This site on a MerR family transcriptional regulator from Desertihabitans poses a mixed chemical problem. Its helices present hydrophobic side chains beside arginines and glutamates, so an antibody Fv must cover nonpolar surface without stranding charges. Nothing here is measured in a lab: the structures are predicted, and each effect is judged from the modelled interface.

Target: MQVRISELSTRTGVPVATIKYYLREGVLPAGERTSATQAVYGEHHVERLALVRALVEVAGVSVAGVKELTAVLDAGQPLGEVFGVAQRLVSAGGQPATEESSARVVQLTSGDSQPVSDVGAAMAARALDGFAAGDRVPSETWLRTYWEAAQLVARADLEEVGRRPGTTERVRLVAVGTSMGDVLLAGLRRVAQAQLTRTQLTRTQPEEES

Starting Fv: VH: EVQLVQSGAEVKKPGASVKVSCKASGYTSDVPFVYWVRQAPGQGLEWIGEIISIFGYTNFNEKFKSRATLTVDTSTSTAYLELSSLRSEDTAVYYCARGLYLEYWGQGTLVTVSS VL: DIQMTQSPSSLSASVGDRVTITCKASQNIFFLLAWFQQKPGKAPKGLIYSASFLQSGVPSRFSGSGSGTDFTLTISSLQPEDFATYYCQQQRNNRYTFGQGTKVEIK

Here is the predicted structure of the unmutated complex.
């Protein structure tokens, strides 16, 4: 595939002005020049634009964050490192959690040393601080159930990611999956809770008319 | 449809090692989870371990953890189980399986351990 | 470790019969149970995942039910191709334990 910038814009749904901006910022690699004023673009530009769109438009990542991720991707870092950067960039930050809650997350998730800058562990620990502040320490069984459910979802996510060809598409799926997957999971959890509660509320107890 | 083709039958002596291969074919997308299961003659199924192919993460049944090694060559879509310090009770058909719900199974590899 | 016990160990039934196989877990496994069919000389074949969901291509005469510790596989109308050994498998906490198997023989 070799197309001019106008067709690249049509195929990707990204305005020409935005494509030019990404070219200037180094987010999108330069096209192959055909004259002093014209260039052609290939399939890797389409793939890169799909990634950049997911980061900016779906996940709200800054141009600086996009540059960070694409640099790690282009440097050929191990896939797990690239995924970690993607997840951090698309995840909401927060105040540091207490050491106590951080240690509880490590203990819950198998006790292995955690990689530096694990945004998921930080998010979980902040949630535990929230429960502690309300004097509602979660039971071990409840936390273990949450961890087991998270593992089921993570396995399903990695299965889907692994079915995709190429690192760029896998990273794009992780970025979209993290930002929209959290919303999806929250919604499905609420639906499940409503179904169980509504079923119990609307289900009459066995009739005891005698 | 994904098909899993395993290496041929092996005869080994006690104390040796065996390496069984499992190659995915017929489908271009790789499936990241690979499971290994064995079945001794006349016996039930026994899980050995699993590997996430794109990360090399492994998880073993404790019974096999000290003797089993799982690897994947992603360039050939081939998973490997290596079992060391073989004993006669390791005589079994060894299966690979793939997919989140074990949708795809290899044909099995008979490993016979005898003096 | 979670232990899985199947009942019965074997059974004989006629074509058209309703067949029920049970599987009991030593601990709560929620819905994390699968059923497999294995014919002599062949690899196992998945039937049911997550206690009650049919694998692709599995006939609707197979159904699974249960949660927690007690699970059931039902074949509503036994067919000649259904003679096989059936295994349940728990999947809680990334551990995979099979039941001992139930052999179904056609009378």
């Amino acid at each position: 595939m070799q197309v001019r910038i106008s067709e690249l814009s049509t195929r990707t749904g990204v305005p020409v002005a935005t494509i030019k901006y990404y070219l200037r910022e180094g987010v999108l690699p330069a096209g192959e020049r055909t004259s002093a004023t014209q260039a052609v673009y290939g399939e890797h530009h389409v793939e890169r634009l799909a990634l950049v769109r997911a980061l900016v438009e779906v996940a709200g990542v800054s141009v600086a964050g996009v540059k960070e991720l694409t640099a790690v991707l282009d440097a050929g870092q191990p896939l797990g490192e690239v995924f970690g950067v993607a997840q951090r960039l698309v995840s909401a930050g927060g105040q540091p959690a207490t050491e106590e809650s951080s240690a509880r997350v490590v203990q819950l998730t198998s006790g292995d040393s955690q990689p530096v800058s694990d945004v998921g562990a930080a998010m979980a620990a902040r949630a535990l601080d929230g429960f502690a502040a309300g004097d509602r320490v979660p039971s071990e069984t409840w936390l273990r159930t949450y961890w087991e459910a998270a593992q089921l979802v993570a396995r399903a996510d990695l299965e889907e990611v692994g079915r995709r060809p190429g690192t760029t598409e896998r990273v794009r799926l992780v970025a979209v999956g993290t930002s929209m997957g959290d919303v999806l999971l929250a919604g499905l959890r609420r639906v499940a809770q409503a179904q169980l509660t509504r079923t119990q509320l609307t289900r009459t107890q066995p009739e005891e008319e005698s | 449809e994904v098909q899993l083709v395993q290496s041929g039958a092996e005869v080994k002596k006690p104390g040796a090692s065996v390496k069984v291969s499992c190659k995915a074919s017929g489908y271009t997308s790789d499936v990241p989870f690979v499971y290994w299961v064995r079945q001794a003659p006349g016996q039930g199924l026994e899980w050995i371990g699993e590997i996430i192919s794109i990360f090399g993460y492994t998880n073993f049944n404790e019974k096999f953890k000290s003797r089993a090694t799982l690897t994947v060559d992603t360039s050939t879509s081939t998973a490997y189980l290596e079992l060391s310090s073989l004993r006669s009770e390791d005589t079994a058909v060894y299966y690979c399986a793939r997919g989140l719900y074990l949708e795809y199974w290899g044909q099995g590899t008979l490993v016979t351990v005898s003096s | 470790d979670i232990q899985m016990t199947q009942s019965p160990s074997s059974l004989s039934a006629s074509v058209g019969d309703r067949v029920t196989i049970t599987c009991k877990a030593s601990q709560n496994i929620f819905f994390l149970l699968a059923w497999f069919q294995q014919k002599p000389g062949k690899a196992p074949k998945g039937l049911i995942y997550s206690a009650s969901f049919l694998q692709s291509g599995v006939p609707s005469r197979f159904s699974g039910s249960g949660s927690g510790t007690d699970f059931t596989l039902t074949i509503s109308s036994l067919q000649p191709e259904d003679f096989a050994t059936y295994y349940c498998q728990q999947q809680r906490n990334n551990r995979y334990t099979f039941g001992q198997g139930t052999k179904v023989e056609i009378k």

H: and L: mark the binder's heavy and light chains, each numbered sequentially; unprefixed residues belong to the target.

## Round 1

H:Phe33Tyr + H:Phe55Ile + L:Leu32Arg alters three packing residues. H:Phe33 rests on Arg155, H:Phe55 covers Leu79, Gly80, Phe83 and Leu158, and L:Leu32 meets Leu152. Predicted affinity decreases, so the starting design remains the current lead. No reliable pose emerges, but a charge facing Leu152 is one plausible cost.

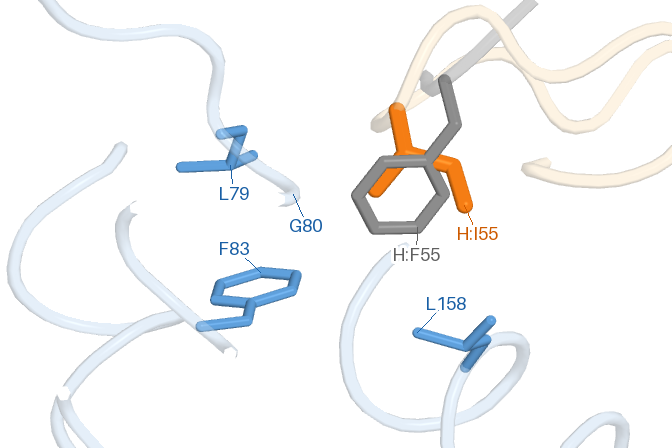
H:Phe55Ile near Leu79, Gly80, Phe83 and Leu158, with the old side chain gray, the new one orange and target residues blue. Each close-up shows one of several predicted models, with close polar atoms joined by dashes; only those that persist from model to model count as bonds in the text.

## Round 2

In H:Ile52Arg + H:Leu100Phe + L:Asn94Gly, the isoleucine grazes Leu158, the CDR-H3 leucine lies on Arg155, Ala156 and Glu159, and the asparagine hydrogen-bonds to Gln151 and Arg155. Computed binding goes down sharply, with no dependable pose. Glycine cannot make those side-chain bonds, which may contribute.

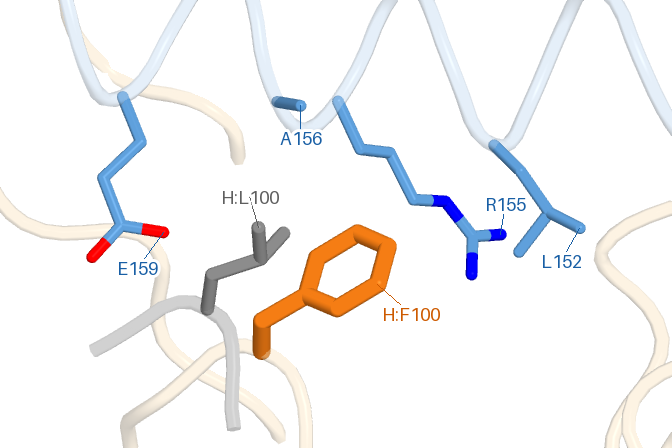
H:Leu100Phe beside Arg155, Ala156 and Glu159.

## Round 3

H:Pro32Tyr + H:Leu100Asp + L:Asn94Tyr changes the last two positions again, along with a CDR-H1 proline touching Glu159 and Gly162. The set is predicted to be very harmful. Its placement is uncertain, though aspartate could repel Glu159 and tyrosine might crowd the helix at Gly162.

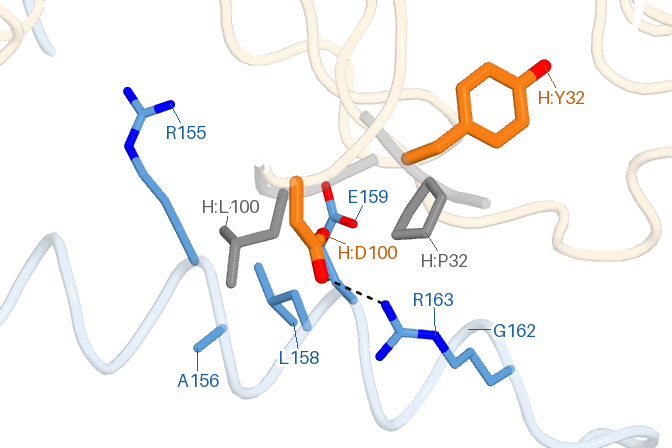
H:Leu100Asp and H:Pro32Tyr around Arg155, Glu159 and Gly162.

## Round 4

H:Tyr27Leu + H:Phe55Met + L:Tyr96Asp replaces a tyrosine skimming Arg163, the ring on the Leu79 patch and a hydrogen-bond partner of Arg155. Predicted affinity decreases greatly. Without a trustworthy pose, the cause stays open.

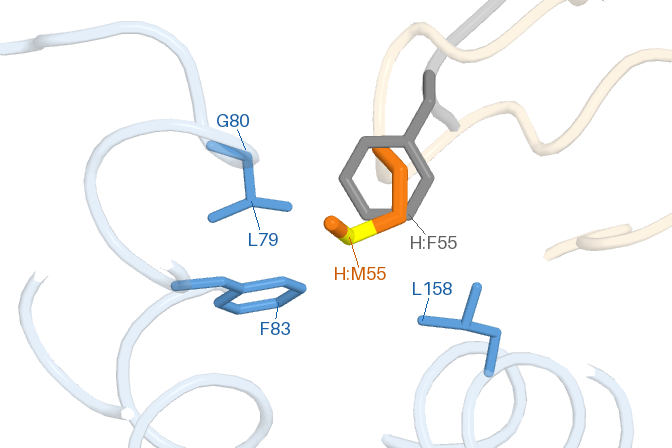
H:Phe55Met near Leu79, Phe83 and Leu158.

## Round 5

H:Glu50Tyr + H:Gly99Gln + H:Leu100Met involves the glutamate salt-bridged to Arg155, a glycine just reaching Glu159 and the leucine over Ala156. Computed binding goes far down, and the complex is not confidently placed. Removing the countercharge of Arg155 is a likely factor.

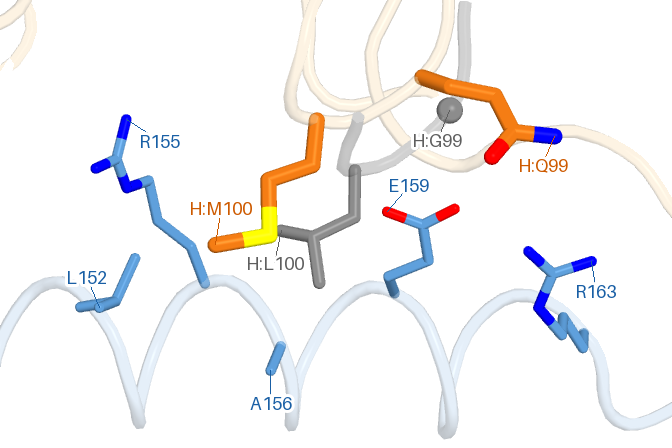
H:Leu100Met and H:Gly99Gln near Arg155, Ala156 and Glu159.

## Round 6

Before H:Asp30Gly + H:Phe33His + L:Asn93Arg, the aspartate brushes Gly162 and Arg163, the phenylalanine rests on Arg155, and the asparagine lightly touches Glu148 and Gln151. The mutations are predicted to be very harmful together. No credible pose results; histidine may cover Arg155 less well.

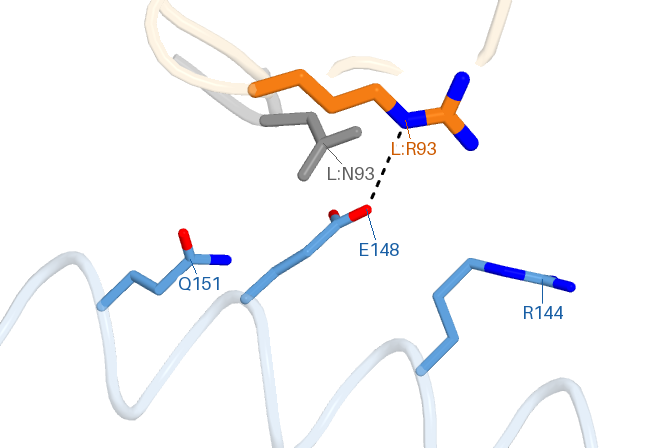
L:Asn93Arg near Arg144, Glu148 and Gln151.

## Round 7

H:Pro32Ala + H:Ile54Phe + H:Phe55Leu changes the proline at Glu159 and Gly162 and two CDR-H2 neighbors. H:Ile54 touches only Leu79, while H:Phe55 spans the hydrophobic patch. Predicted affinity increases, and this becomes the current lead.

H:Phe54 now reaches Leu79, Phe83, Leu158, Val161, Gly162 and Arg170. H:Leu55 keeps Leu79 and Phe83, and H:Ala32 keeps Glu159. The ring probably fills more nonpolar surface from its new position, although no mutation is tested alone.

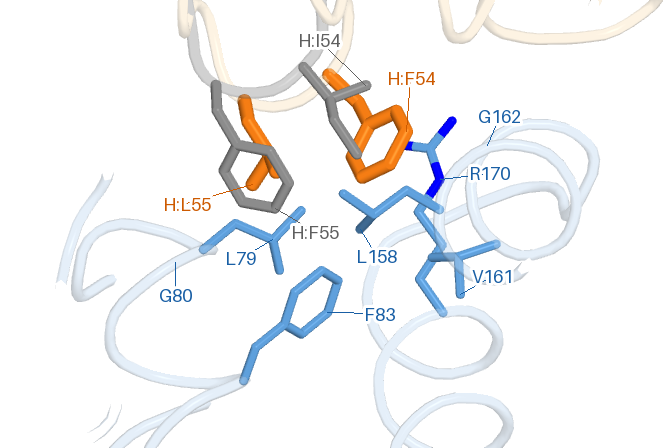
H:Ile54Phe and H:Phe55Leu among Leu79, Phe83, Leu158, Val161 and Arg170.

## Round 8

H:Phe33Val + H:Tyr57Phe + L:Tyr96Arg acts on a ring lying across Arg155, Leu158 and Glu159, a tyrosine grazing Gly80, and the tyrosine bonded to Arg155. Computed binding goes down, and the lead stands.

H:Val33 retains only Glu159, and the other new residues make no lasting contact. H:Tyr35 gains a hydrogen bond to Glu159, but H:Leu100 leaves Arg155. Uncovering that arginine while introducing a like charge nearby may explain the loss.

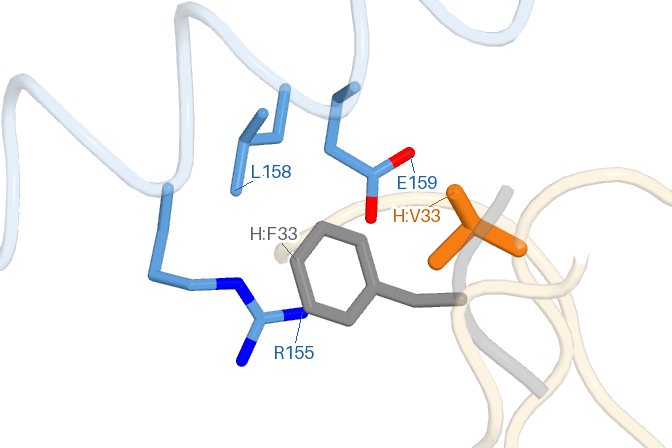
H:Phe33Val beside Arg155, Leu158 and Glu159.

## Round 9

H:Asp30Asn + H:Val31His + L:Tyr96Phe starts from an aspartate skimming Gly162 and Arg170, a valine without stable contact, and the tyrosine bonded to Arg155. The combination is predicted to be helpful and becomes the current lead.

H:His31 packs against Glu159 and hydrogen-bonds to it, while H:Ala32 trades packing for a backbone hydrogen bond to the same glutamate. H:Asn30 rests on Arg163 and bonds to it backbone to backbone. L:Phe96 only grazes Arg155, so the new CDR-H1 bonds seem to outweigh the lost hydroxyl.

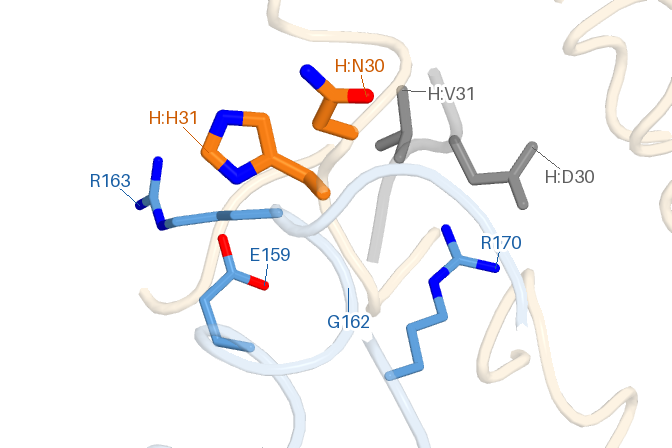
H:Asp30Asn and H:Val31His near Glu159, Gly162 and Arg163.

## Round 10

H:Phe33Tyr + H:Leu100Tyr + H:Leu102Trp enlarges the ring on Arg155 and Leu158, the leucine on Arg155, Ala156 and Glu159, and a leucine with no steady target contact. The change is predicted to be harmless but offers no clear gain, so it is not kept.

H:Tyr33 bonds to the backbone of Arg155, H:Tyr100 keeps the leucine's partners, and H:Trp102 gains none. H:Asn30 loses Arg163 and L:Asn93 loses a bond to Gln151, so gains and losses may cancel.

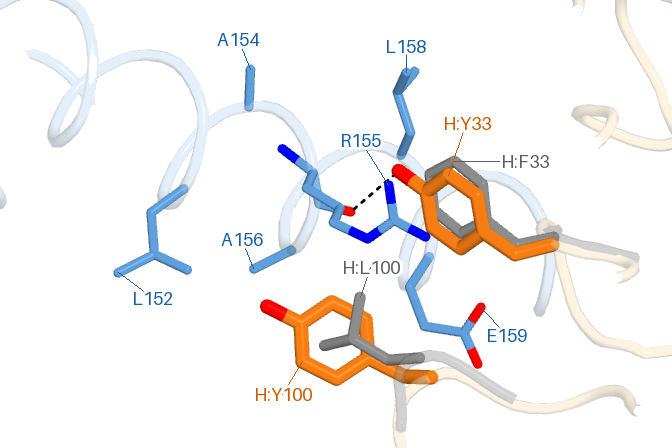
H:Leu100Tyr and H:Phe33Tyr around Arg155, Ala156, Leu158 and Glu159.

## Round 11

H:Ile52Val + H:Tyr57Thr + H:Leu100Tyr + H:Leu102Trp repeats the two CDR-H3 mutations and trims CDR-H2 residues that brush Leu158 and Gly80, respectively. Computed binding goes up, and all four carry forward into the current lead.

H:Tyr100 again lies on Arg155, Ala156 and Glu159, while the other three have no persistent contact. The contacts do not explain the gain; the smaller residues might let CDR-H2 settle better.

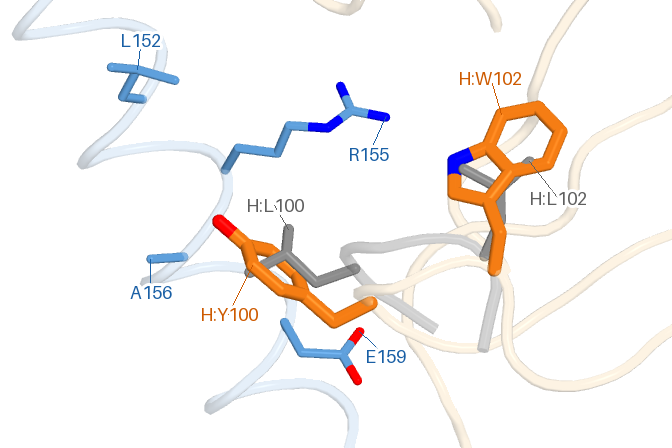
H:Leu100Tyr and H:Leu102Trp, shown with Leu152, Arg155, Ala156 and Glu159.

## Round 12

H:Ala32Phe + H:Phe54Leu + H:Leu55Phe + L:Arg95Tyr swaps the CDR-H2 pair covering the hydrophobic patch. It also replaces an alanine touching Leu158 and Glu159 and an arginine without steady contact. Predicted affinity decreases steeply, and no convincing pose remains. Crowding at H:32 and loss of the H:54 ring are both plausible causes.

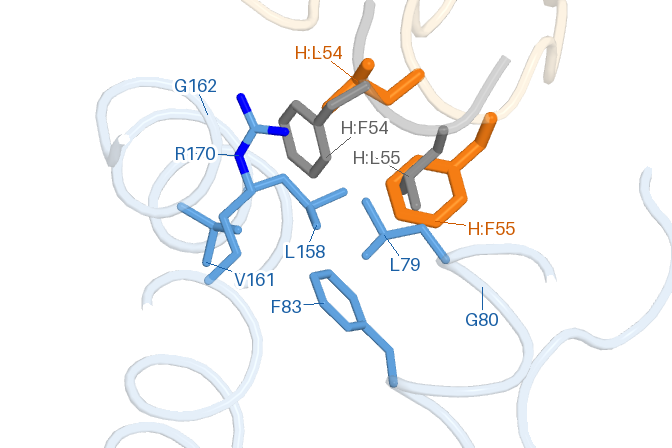
H:Phe54Leu and H:Leu55Phe near Leu79, Phe83, Leu158 and Val161.

## Round 13

H:Leu55Phe + H:Tyr100Phe + L:Asn93Gly alters the leucine on Leu79 and Phe83, the tyrosine over Ala156, and an asparagine now hydrogen-bonded to Glu148 and Gln151. This set is predicted to be harmful, leaving the lead unchanged.

H:Phe55 regains Gly80 and Leu158, but H:Phe54 loses Phe83 and Leu158, suggesting that adjacent rings compete for one patch. H:Phe100 keeps the same partners. L:Gly93 makes neither hydrogen bond, and L:Asn94 also releases Gln151, another likely cost.

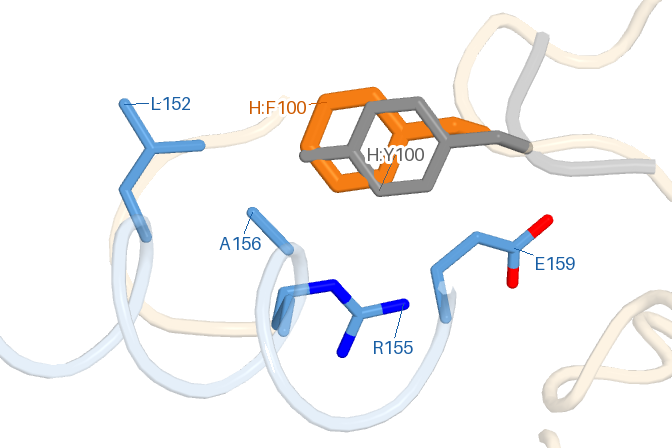
H:Tyr100Phe beside Arg155, Ala156 and Glu159.

## Round 14

Ahead of H:Asn30Asp + H:Leu55Ile + L:Phe96Asn, the lead's asparagine only skims Gly162, Arg163 and Arg170. The leucine packs against Leu79 and Phe83, and the phenylalanine against Arg155. Computed binding goes down heavily.

H:Asp30 stays peripheral, H:Ile55 loses Leu79, and L:Asn96 has no stable contact. Isoleucine branches nearer the backbone and may fit less well, while asparagine probably leaves Arg155 less covered.

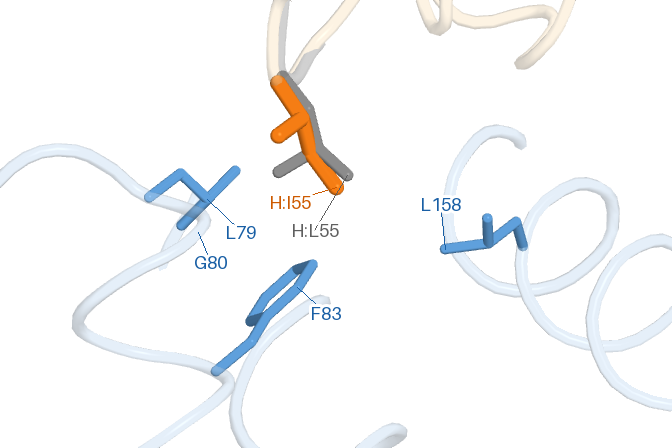
H:Leu55Ile near Leu79 and Phe83.

## Round 15

H:His31Val + H:Phe54Leu + H:Leu55Phe + H:Tyr100Leu changes the histidine bonded to Glu159, the pair on the hydrophobic patch and the tyrosine across Arg155, Ala156 and Glu159. Predicted affinity decreases markedly.

The pose shifts. H:Val31 merely brushes Glu159, H:Ala32 loses its bond there, H:Leu54 keeps only Arg170, and H:Leu100 only Arg155. H:Phe55 covers its original patch, which apparently cannot make up for these losses.

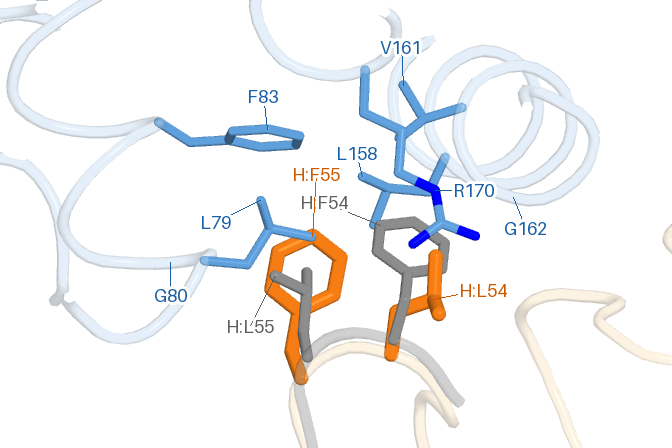
H:Phe54Leu and H:Leu55Phe among Leu79, Phe83, Leu158 and Arg170.

## What the predictions favor

The best design comes from round 11 and includes the mutations of rounds 7 and 9. Its predicted affinity is far above the starting design's, with a moderately confident interface.

Final Fv: VH: EVQLVQSGAEVKKPGASVKVSCKASGYTSNHAFVYWVRQAPGQGLEWIGEIVSFLGTTNFNEKFKSRATLTVDTSTSTAYLELSSLRSEDTAVYYCARGYYWEYWGQGTLVTVSS VL: DIQMTQSPSSLSASVGDRVTITCKASQNIFFLLAWFQQKPGKAPKGLIYSASFLQSGVPSRFSGSGSGTDFTLTISSLQPEDFATYYCQQQRNNRFTFGQGTKVEIK

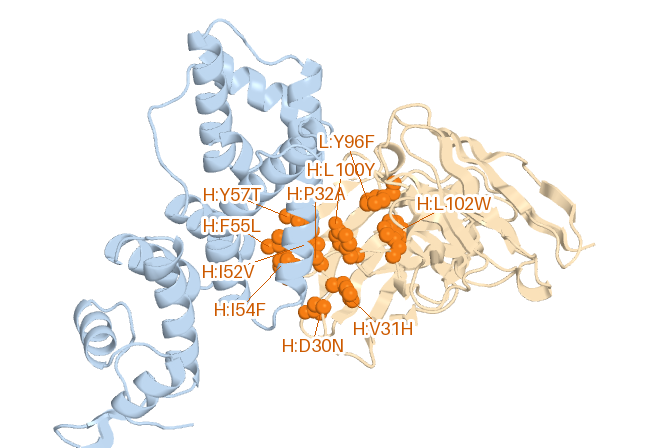
The final complex, with the target pale blue, the binder pale orange and side chains that differ from the start as orange spheres.

Because mutations come in groups, individual preferences are inferences. On the hydrophobic patch, the predictions favor a ring at H:54 reaching Phe83, Leu158 and Val161, with leucine at H:55 on Leu79 and Phe83. Glu159 suits a hydrogen-bonding histidine at H:31 and a small residue at H:32.

Arg155 is the hub. It takes a countercharge from H:Glu50, hydrogen bonds from H:Tyr35 and L:Asn94, and aromatic cover at H:33, H:100 and L:96. Nearby, L:Arg92 and L:Asn93 pair with Glu148, both CDR-L3 asparagines bond to Gln151, and L:Leu32 covers Leu152.

The predictions argue against bulk at H:32, a second ring or isoleucine at H:55, short or charged residues in place of the rings around Arg155, and removal of its polar partners at H:50 and L:94.